Side-chain swaps in an antibody Fv against an MbtH-like protein

The starting design is an antibody Fv, a heavy and a light variable domain totalling 229 residues, modelled against an MbtH-like domain-containing protein. It sits over the target's N-terminus, which reaches into the cleft between the two domains. Every structure here, and every gain, loss or tie in binding, is computed rather than measured.

Target sequence: MTSVFDRDDIQFQVVVNHEEQYSIWPEYKEIPQGWRAAGKSGLKKDCLAYIEEVWTDMRPLSLRQHMDKAAG

Starting design: VH: QVQLVQSGAEVKKPGASVKVSCKASGYVSPFNAVNWVRQAPGQGLEWMGDILPSGGPTQYDKKFQGRVTMTRDTSISTAYMELSRLRSDDTAVYYCARELDNLDTGDKDDVWGQGTTVTVSS VL: DIQMTQSPSFLSASVGDRVTITCRASQGINSNLAWYQQKPEKAPKRLIYAASTLESGVPSRFSGSGSGTEFTLTISSLQPEDFATYYCQQVNSEPITFGQGTKLEIK

Predicted complex (target, then binder):
């Protein structure tokens, strides 16, 4: 069953939350609360390539900060 | 061949919650959505929402907004749908369904779970 | 929301007949339509996607046509295994919606 998220022929935008976690969202839809535009738009493939490039540490930001303080 | 295996049938009382699981039997891309669809006895198909296993905002039909939560555990290739404040008209078969890329053929595979019967009665 | 209306809701036909089921969208959906077959106590099975693209392994007697708001599923020569309920489904936008179904029975 195809979801809108599976469409290869529509415009998506890259979105990011307060924990610096990334996802995609259809460009025609209002971005949900808790998420903001990351400044990249395009087809699903292009958005996923951008996410792979910029989201190099997938741990939530709060966890990263906790672990960095614990390490010293 | 990837299969989607759902948790077993449930009998619930009104006001309770149910959580249905949907496990993939092999590798699936985290960028193909998991859809949840239900079918009341003798009725048609009703889309409830979807989730990307990679993460991100979930999308729910407004009919279920506030009662449904869709989650995933990527470590065990499993998606979940939880429906709260159950009532008798939530009695249905609940399906998970995906479109997967077949890397061997280049085709799109249509994959559905076997369905989970949820009965809500006093 | 995009409403999908199927016609007819019920159809009685004989083996060998040509069968046509119609689906209408309440607004334009381009070719973002799929057709499903469902047998009793089974999950739906996709037959056609993108309005006219036949799913791999589906017999060539099944075909789909249409774009915009009007779509048809055709079975050119009905076989005993084709008795089922058929649903159209739009994937143009959320919420994803299905037609109410067409039950196809043998005469």
């Amino acid at each position: 069953m195809t979801s809108v998220f599976d469409r290869d022929d529509i415009q998506f935008q890259v979105v990011v939350n307060h924990e610096e976690q990334y996802s995609i969202w259809p460009e025609y839809k209002e971005i949900p609360q808790g998420w903001r535009a990351a400044g990249k738009s395009g087809l699903k493939k292009d958005c996923l390539a951008y996410i792979e490039e910029v989201w190099t540490d997938m741990r939530p930001l709060s966890l990263r900060q906790h672990m960095d303080k614990a390490a010293g | 061949q990837v299969q989607l295996v759902q948790s077993g049938a449930e009998v619930k009382k009104p006001g309770a919650s149910v959580k249905v699981s949907c496990k993939a039997s092999g590798y699936v891309s985290p960028f193909n959505a998991v859809n949840w669809v239900r079918q009341a006895p003798g009725q048609g198909l009703e889309w409830m929402g979807d989730i990307l296993p990679s993460g991100g905002p979930t999308q729910y039909d407004k009919k279920f907004q506030g009662r449904v939560t869709m989650t995933r555990d990527t470590s065990i290739s499993t998606a979940y749908m939880e429906l709260s404040r159950l009532r008798s008209d939530d009695t249905a078969v609940y399906y998970c369904a995906r479109e997967l890329d077949n890397l061997d053929t280049g085709d799109k595979d249509d994959v559905w779970g076997q369905g989970t019967t949820v009965t809500v009665s006093s | 929301d995009i409403q999908m209306t199927q016609s007819p809701s019920f159809l009685s036909a004989s083996v060998g007949d040509r069968v046509t089921i119609t689906c209408r969208a309440s607004q334009g959906i381009n070719s973002n339509l799929a057709w499903y077959q469902q047998k009793p106590e089974k999950a739906p099975k996709r037959l056609i996607y993108a309005a006219s693209t036949l799913e791999s392994g589906v017999p060539s007697r099944f075909s789909g046509s249409g774009s915009g708001t009007e779509f048809t599923l055709t079975i050119s020569s009905l076989q005993p295994e084709d008795f089922a309920t058929y649903y159209c489904q739009q994937v143009n936008s959320e919420p994803i919606t299905f037609g109410q179904g067409t039950k196809l029975e043998i005469k």

Numbering runs sequentially along each chain and follows no antibody scheme. Binder residues are labelled heavy or light, and residues with neither label belong to the target.

Target Met1 lies deep among heavy Val37, heavy Trp47, heavy Trp112 and light Phe98. The stretch from Thr2 to Asp8 meets hydrogen-bonding and charged groups from both chains. Heavy CDR2 covers a largely hydrophobic patch of Phe5, Ile24, Trp25, Pro32 and Trp35, while heavy CDR1 reaches the helix bearing Lys44 and Leu48.

The first candidate combines heavy N35W and heavy Q59Y. The asparagine rests against Met1 and hydrogen-bonds to its backbone, and the glutamine touches Phe5 and Trp25 and bonds to Lys29. The pair leaves the Fv a weaker predicted binder and is dropped. The tryptophan meets Thr2 instead, the tyrosine only grazes Lys29, and heavy CDR3 loses contacts with Met1. Crowding of the cleft is a plausible cause, though either swap could be responsible.

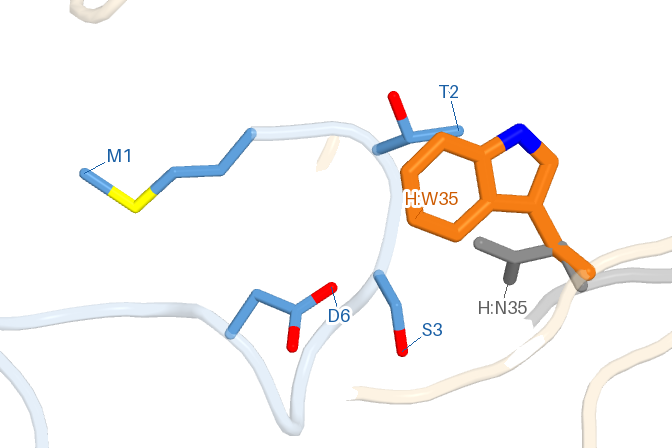
Heavy N35W beside target Met1, Thr2, Ser3 and Asp6, with the old side chain gray, the new one orange and target residues blue. In every panel, a dashed line is a polar contact in that particular model; the text counts only contacts that most of the models share.

Light V91L replaces a valine that touches Thr2, Ser3 and Val4 and bonds through its backbone to Arg7. With it in place, the binder is predicted to match the starting design, so valine stays. Leucine keeps the backbone bond and Thr2 but trades Ser3 and Val4 for packing against Arg7, apparently an even exchange.

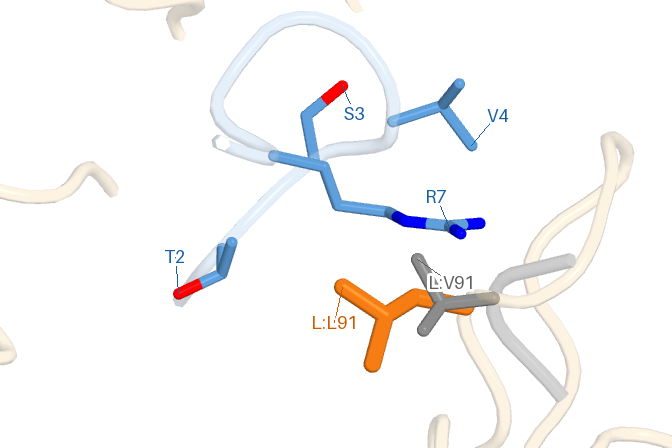
Light V91L with target Thr2, Ser3, Val4 and Arg7.

Heavy P57G removes a proline lying against Trp25, Pro32 and Trp35. By the model's reckoning, this variant is a stronger binder, and it becomes the best design so far. Glycine merely brushes Phe5 and Trp25, but nearby heavy Ser54 gains hydrogen bonds to Ser23 and the Tyr22 backbone. Proline restricts backbone geometry, so its removal probably lets the loop settle against this target strand.

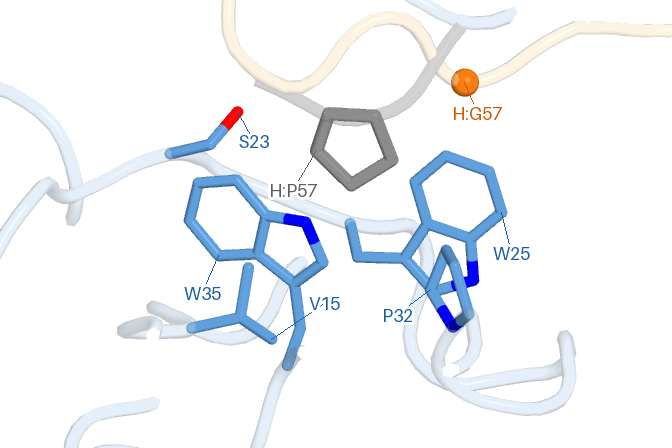
Heavy P57G with target Ser23, Trp25, Pro32 and Trp35.

Light V91S puts a small polar residue where valine meets Thr2, Ser3 and Val4. When it is introduced, predicted binding is essentially unchanged, and the swap is not kept. Serine retains Thr2 and the backbone bond to Arg7. Light Gln89 picks up Met1 and Thr2, which may offset the lost packing and a lost bond between heavy Arg98 and Met1.

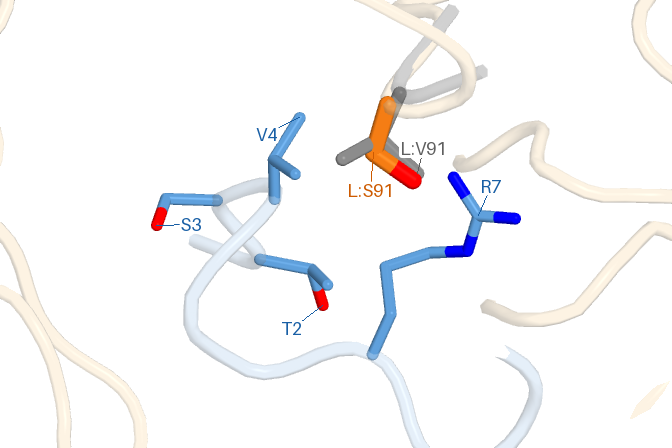
Light V91S with target Thr2, Ser3, Val4 and Arg7.

Heavy A33V comes with heavy D110W. The alanine touches Phe5 and makes a backbone bond to Asp6, and the aspartate bonds to the Met1 backbone. Binding drops sharply, per the model, and both are discarded. The variant cannot be placed on the target reliably, so there are no new contacts to read. Both swaps add bulk where space may be tight.

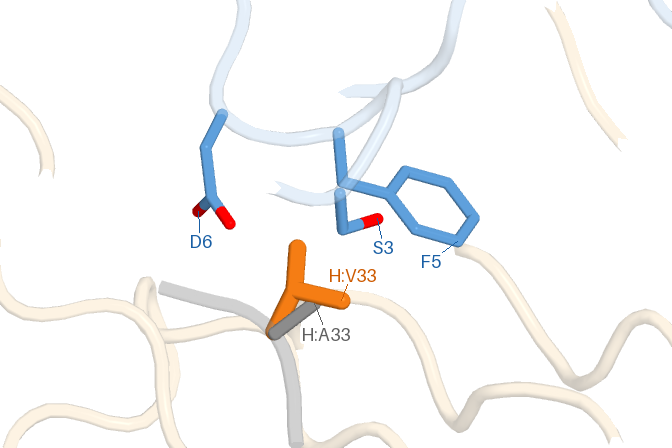
Heavy A33V laid onto the earlier design's pose, with target Ser3, Phe5 and Asp6.

The next candidate carries heavy F31Y and heavy E99D. The phenylalanine lies against Leu48 and Ile51, and the glutamate bonds to Thr2 near the similarly charged Asp6. These swaps leave an about equally good binder in the prediction and are not adopted. Tyrosine touches Ile24 and Leu48 and keeps a backbone bond to Lys44. Aspartate holds Thr2 and adds a bond to the Met1 backbone, but remains near Asp6. Each preserves the old chemistry, which likely explains the tie.

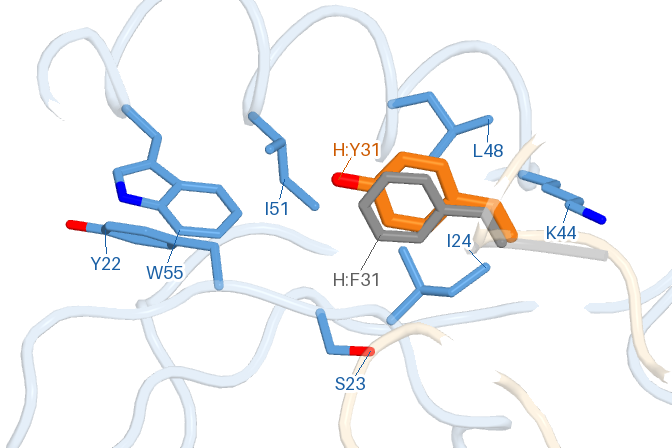
Heavy F31Y with target Ile24, Lys44, Leu48 and Ile51.

Heavy D50L and heavy S54G replace an aspartate that bonds to Ser3 and touches Phe5, and the serine that bonds to Tyr22 and Ser23. With both in place, the binder is expected to underperform the best design so far, which stands. Leucine keeps only Phe5, and glycine scarcely reaches the strand. Neither can offer a side-chain hydrogen bond, a likely cost that cannot be divided between them.

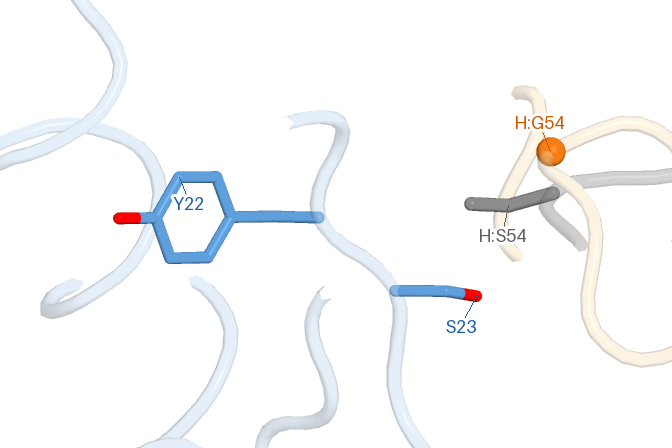
Heavy S54G with target Tyr22 and Ser23.

Heavy L52R is paired with heavy R98Q. The leucine sits on Phe5 and Ile24, while the original arginine bonds to Met1 backbone to backbone. The model rates this variant a far weaker binder, and it is set aside. Glutamine preserves the backbone bond. Heavy Arg52 keeps Phe5 but loses Ile24 and brings positive charge close to Lys29, while neighbouring binder residues lose hold of Phe5 and Asp6. Charge in a hydrophobic patch is the likelier culprit, although it is not tested alone.

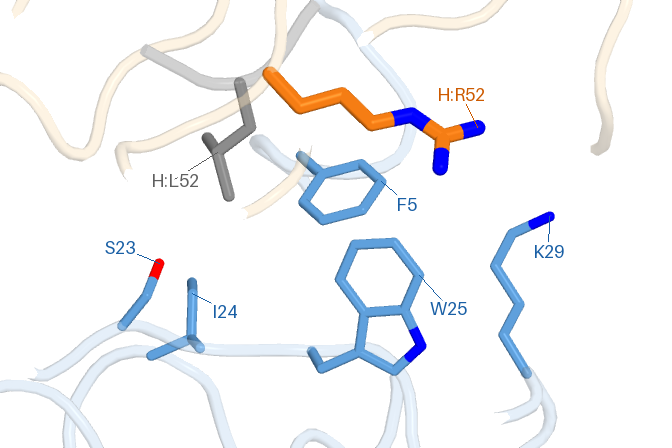
Heavy L52R with target Phe5, Ile24, Trp25 and Lys29.

Heavy E99S takes away the acid that bonds to Thr2 beside Asp6. When it enters the best design so far, modelled binding is about the same, so glutamate stays. Serine still touches Thr2 and makes a backbone bond with Met1. Relief from repulsion may be balanced by loss of the hydrogen bond to Thr2.

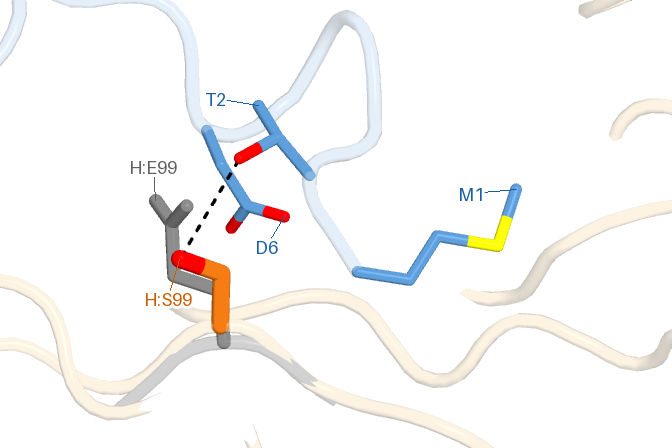
Heavy E99S with target Met1, Thr2 and Asp6.

Heavy S54K and heavy E99R put long, positive side chains in place of the serine at Tyr22 and Ser23 and the glutamate at Thr2. Computed binding falls steeply, and neither is kept. No trustworthy arrangement of the complex emerges, so contacts cannot explain the result. Arginine might seem a natural partner for Asp6, but one or both side chains may simply be too large.

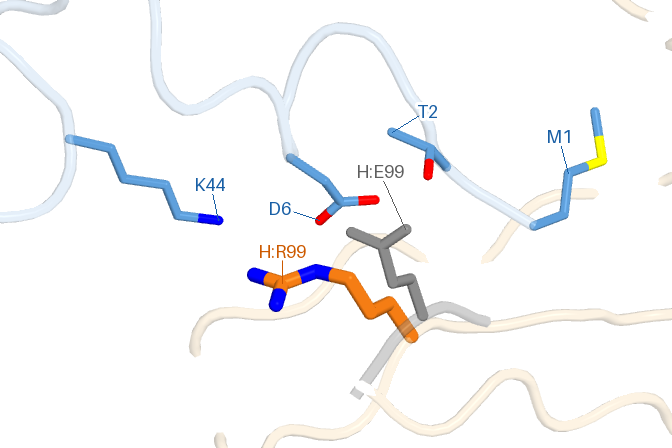
Heavy E99R laid onto the earlier design's pose, with target Met1, Thr2, Asp6 and Lys44.

Heavy G57N comes with light E94Y. The glycine skims Phe5 and Trp25, and the glutamate touches Val4, bonds to Tyr28 and forms a salt bridge with Lys29. The pair leaves predicted affinity about equal and is not carried forward. Asparagine reaches Trp25 and Pro32, and tyrosine keeps Val4 and bonds to Ser3. These gains seem to cancel the loss of the salt bridge and of contacts from heavy Leu52 and heavy Gln59.

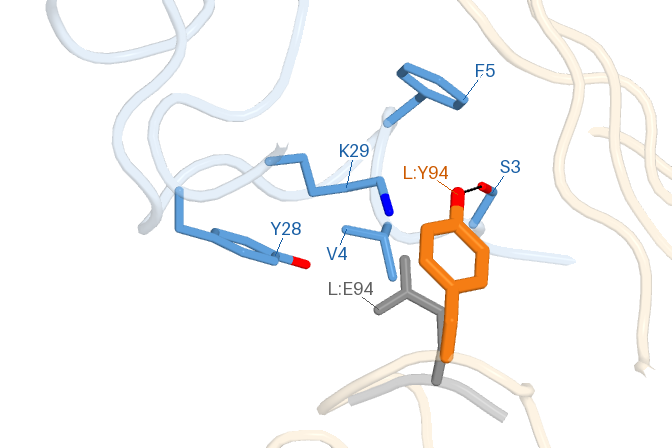
Light E94Y with target Ser3, Val4, Tyr28 and Lys29.

Heavy G55W and light V91Y replace a glycine at the edge of Ser23 and Trp35 and the valine on Thr2, Ser3 and Val4. With both in place, the candidate is predicted to outbind the best design so far, and it takes over. Tryptophan spreads across Phe5, Trp25, Pro32 and Trp35, while tyrosine lies along Thr2, Ser3 and Arg7. Some hydrogen bonds to the N-terminal stretch disappear, so added packing probably outweighs them, though neither swap can be credited alone.

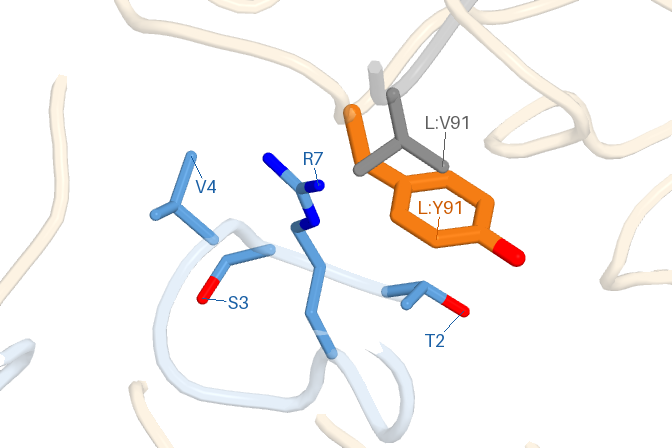
Light V91Y with target Thr2, Ser3, Val4 and Arg7.

Heavy S54T adds a methyl group to the serine, which now both touches and bonds to Ser23. By the model's estimate, the variant is a far weaker binder, so serine stays. Threonine keeps the hydrogen bond, but heavy Trp55 loses Phe5 and heavy Gln59 loses Lys29. Branching next to the backbone may shift the loop, although the contacts hardly account for so large a drop.

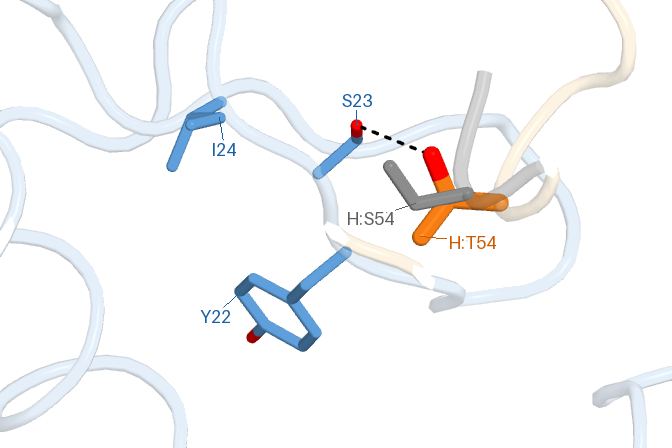
Heavy S54T with target Tyr22, Ser23 and Ile24.

Heavy F31L is tried with light Y49R. The phenylalanine touches Ser23, Leu48 and Ile51 and bonds through its backbone to Lys44, whereas the tyrosine only grazes Thr2. When both are introduced, predicted binding weakens, and they are dropped. Leucine keeps Leu48 and Ile51 but loses Ser23 and Lys44, and arginine finds no lasting partner. An aromatic ring may span helix and strand better, though the added charge could also matter.

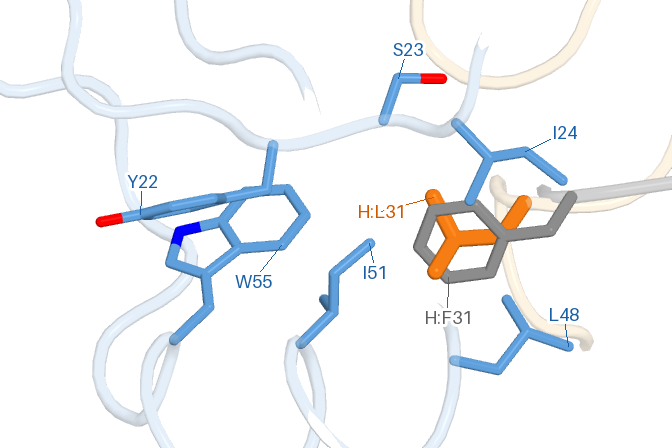
Heavy F31L with target Ser23, Ile24, Leu48 and Ile51.

Heavy K108P and light Y91S replace a lysine that pairs with Asp8 and bonds to the Asp6 backbone, and the tyrosine along Thr2, Ser3 and Arg7. Binding drops, according to the model, and the best design so far stands. Proline makes no stable target contact, and serine touches only Thr2. Since serine earlier tied with valine here, the lost salt bridge is a reasonable suspect, but losing the ring may cost something too.

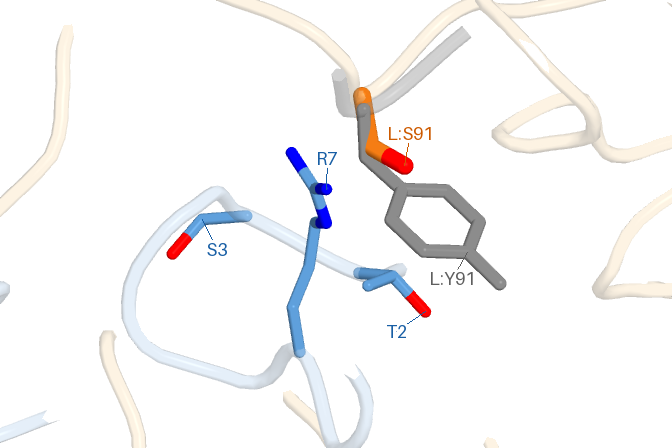
Light Y91S with target Thr2, Ser3 and Arg7.

Heavy W55I and heavy G57W change the tryptophan covering Phe5, Trp25, Pro32 and Trp35 and a glycine that now has no consistent contact. The pair leaves the Fv a stronger predicted binder, and both are carried forward. Isoleucine touches Ser23, Trp25, Pro32 and Trp35, the new tryptophan covers Phe5, Trp25 and Pro32, and heavy Leu52 gains Trp25. Two hydrophobic side chains probably fill this patch more completely than one.

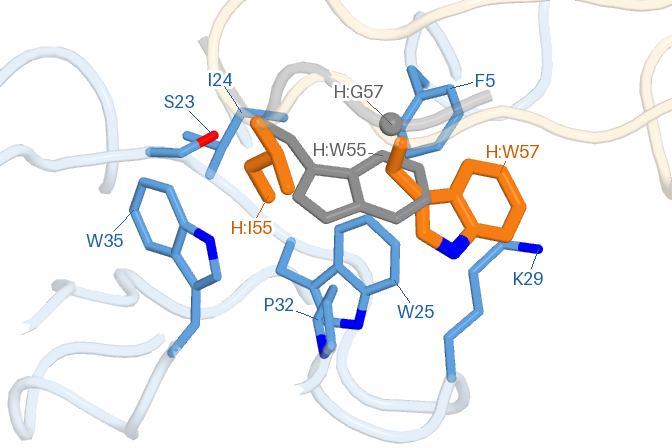
Heavy W55I and heavy G57W with target Phe5, Ser23, Trp25, Pro32 and Trp35.

Heavy E99N comes with light N30G. The glutamate bonds to Thr2 and presses against Asp6, and the light-chain asparagine brushes Arg7 and Asp9. With these in place, the binder appears in the model to match the best design so far, which is retained. Heavy Asn99 bonds to Asp6 and the Met1 backbone, while glycine makes no lasting contact. Bonds to Thr2 are lost, as is the one from heavy Asn32 to Asp6, plausibly cancelling the gain.

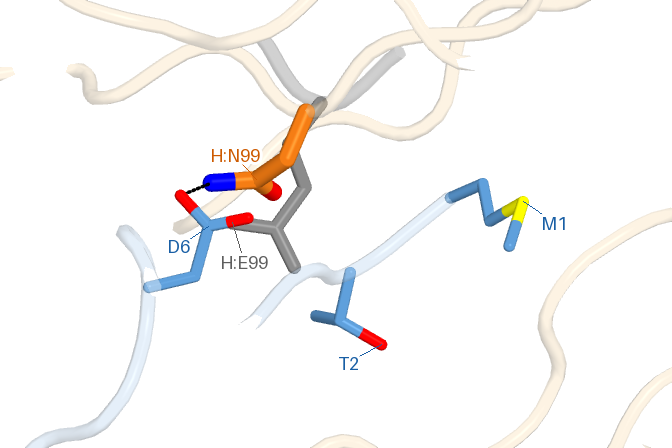
Heavy E99N with target Met1, Thr2 and Asp6.

Heavy S54R replaces the serine bonded to Ser23. When it is introduced, computed binding is weakened, and serine is kept. Arginine stretches across target Ser23, Trp35 and Trp55 without making that hydrogen bond, and heavy Phe31 loses its bond to Lys44. Broader contact apparently does not replace a small, well-placed hydroxyl.

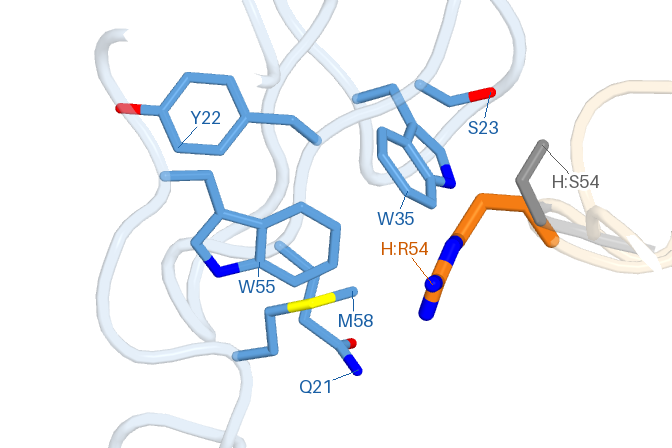
Heavy S54R with target Tyr22, Ser23, Trp35 and Trp55.

The best design overall is the candidate that introduces heavy W55I and heavy G57W. It differs from the start by heavy G55I, heavy P57W and light V91Y, and it is predicted to bind far better, with a confidently modelled interface.

Final design: VH: QVQLVQSGAEVKKPGASVKVSCKASGYVSPFNAVNWVRQAPGQGLEWMGDILPSIGWTQYDKKFQGRVTMTRDTSISTAYMELSRLRSDDTAVYYCARELDNLDTGDKDDVWGQGTTVTVSS VL: DIQMTQSPSFLSASVGDRVTITCRASQGINSNLAWYQQKPEKAPKRLIYAASTLESGVPSRFSGSGSGTEFTLTISSLQPEDFATYYCQQYNSEPITFGQGTKLEIK

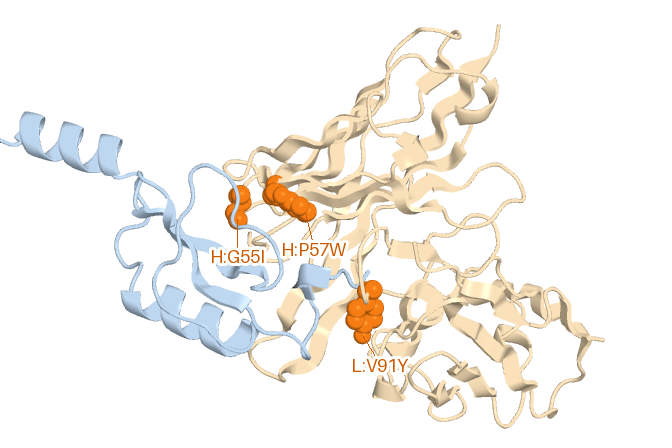
The whole final complex, with the target pale blue, the binder pale orange and side chains that differ from the start as orange spheres.

The predictions favor a binder that encloses target Met1 between its domains and covers the patch around Phe5, Trp25, Pro32 and Trp35 with hydrophobic side chains, here heavy Leu52, heavy Ile55 and heavy Trp57. Beside these they favor serine at heavy 54, bonded to Ser23, where threonine and arginine each do worse on their own. They also lean toward aromatic rings at heavy 31 and light 91 and a lysine at heavy 108 facing Asp8, although that evidence, like the evidence for heavy Ile55 and heavy Trp57, comes from paired swaps. Heavy 99 is more forgiving and accepts acidic or small polar residues.

The predictions disfavor proline at heavy 57 and branched or long side chains at heavy 54. With the same caution about pairs, they argue against extra bulk at heavy 33, 35 and 110 around the target's N-terminus, positive charge at heavy 52 near Lys29, and stripping the polar groups from heavy 50 and 54.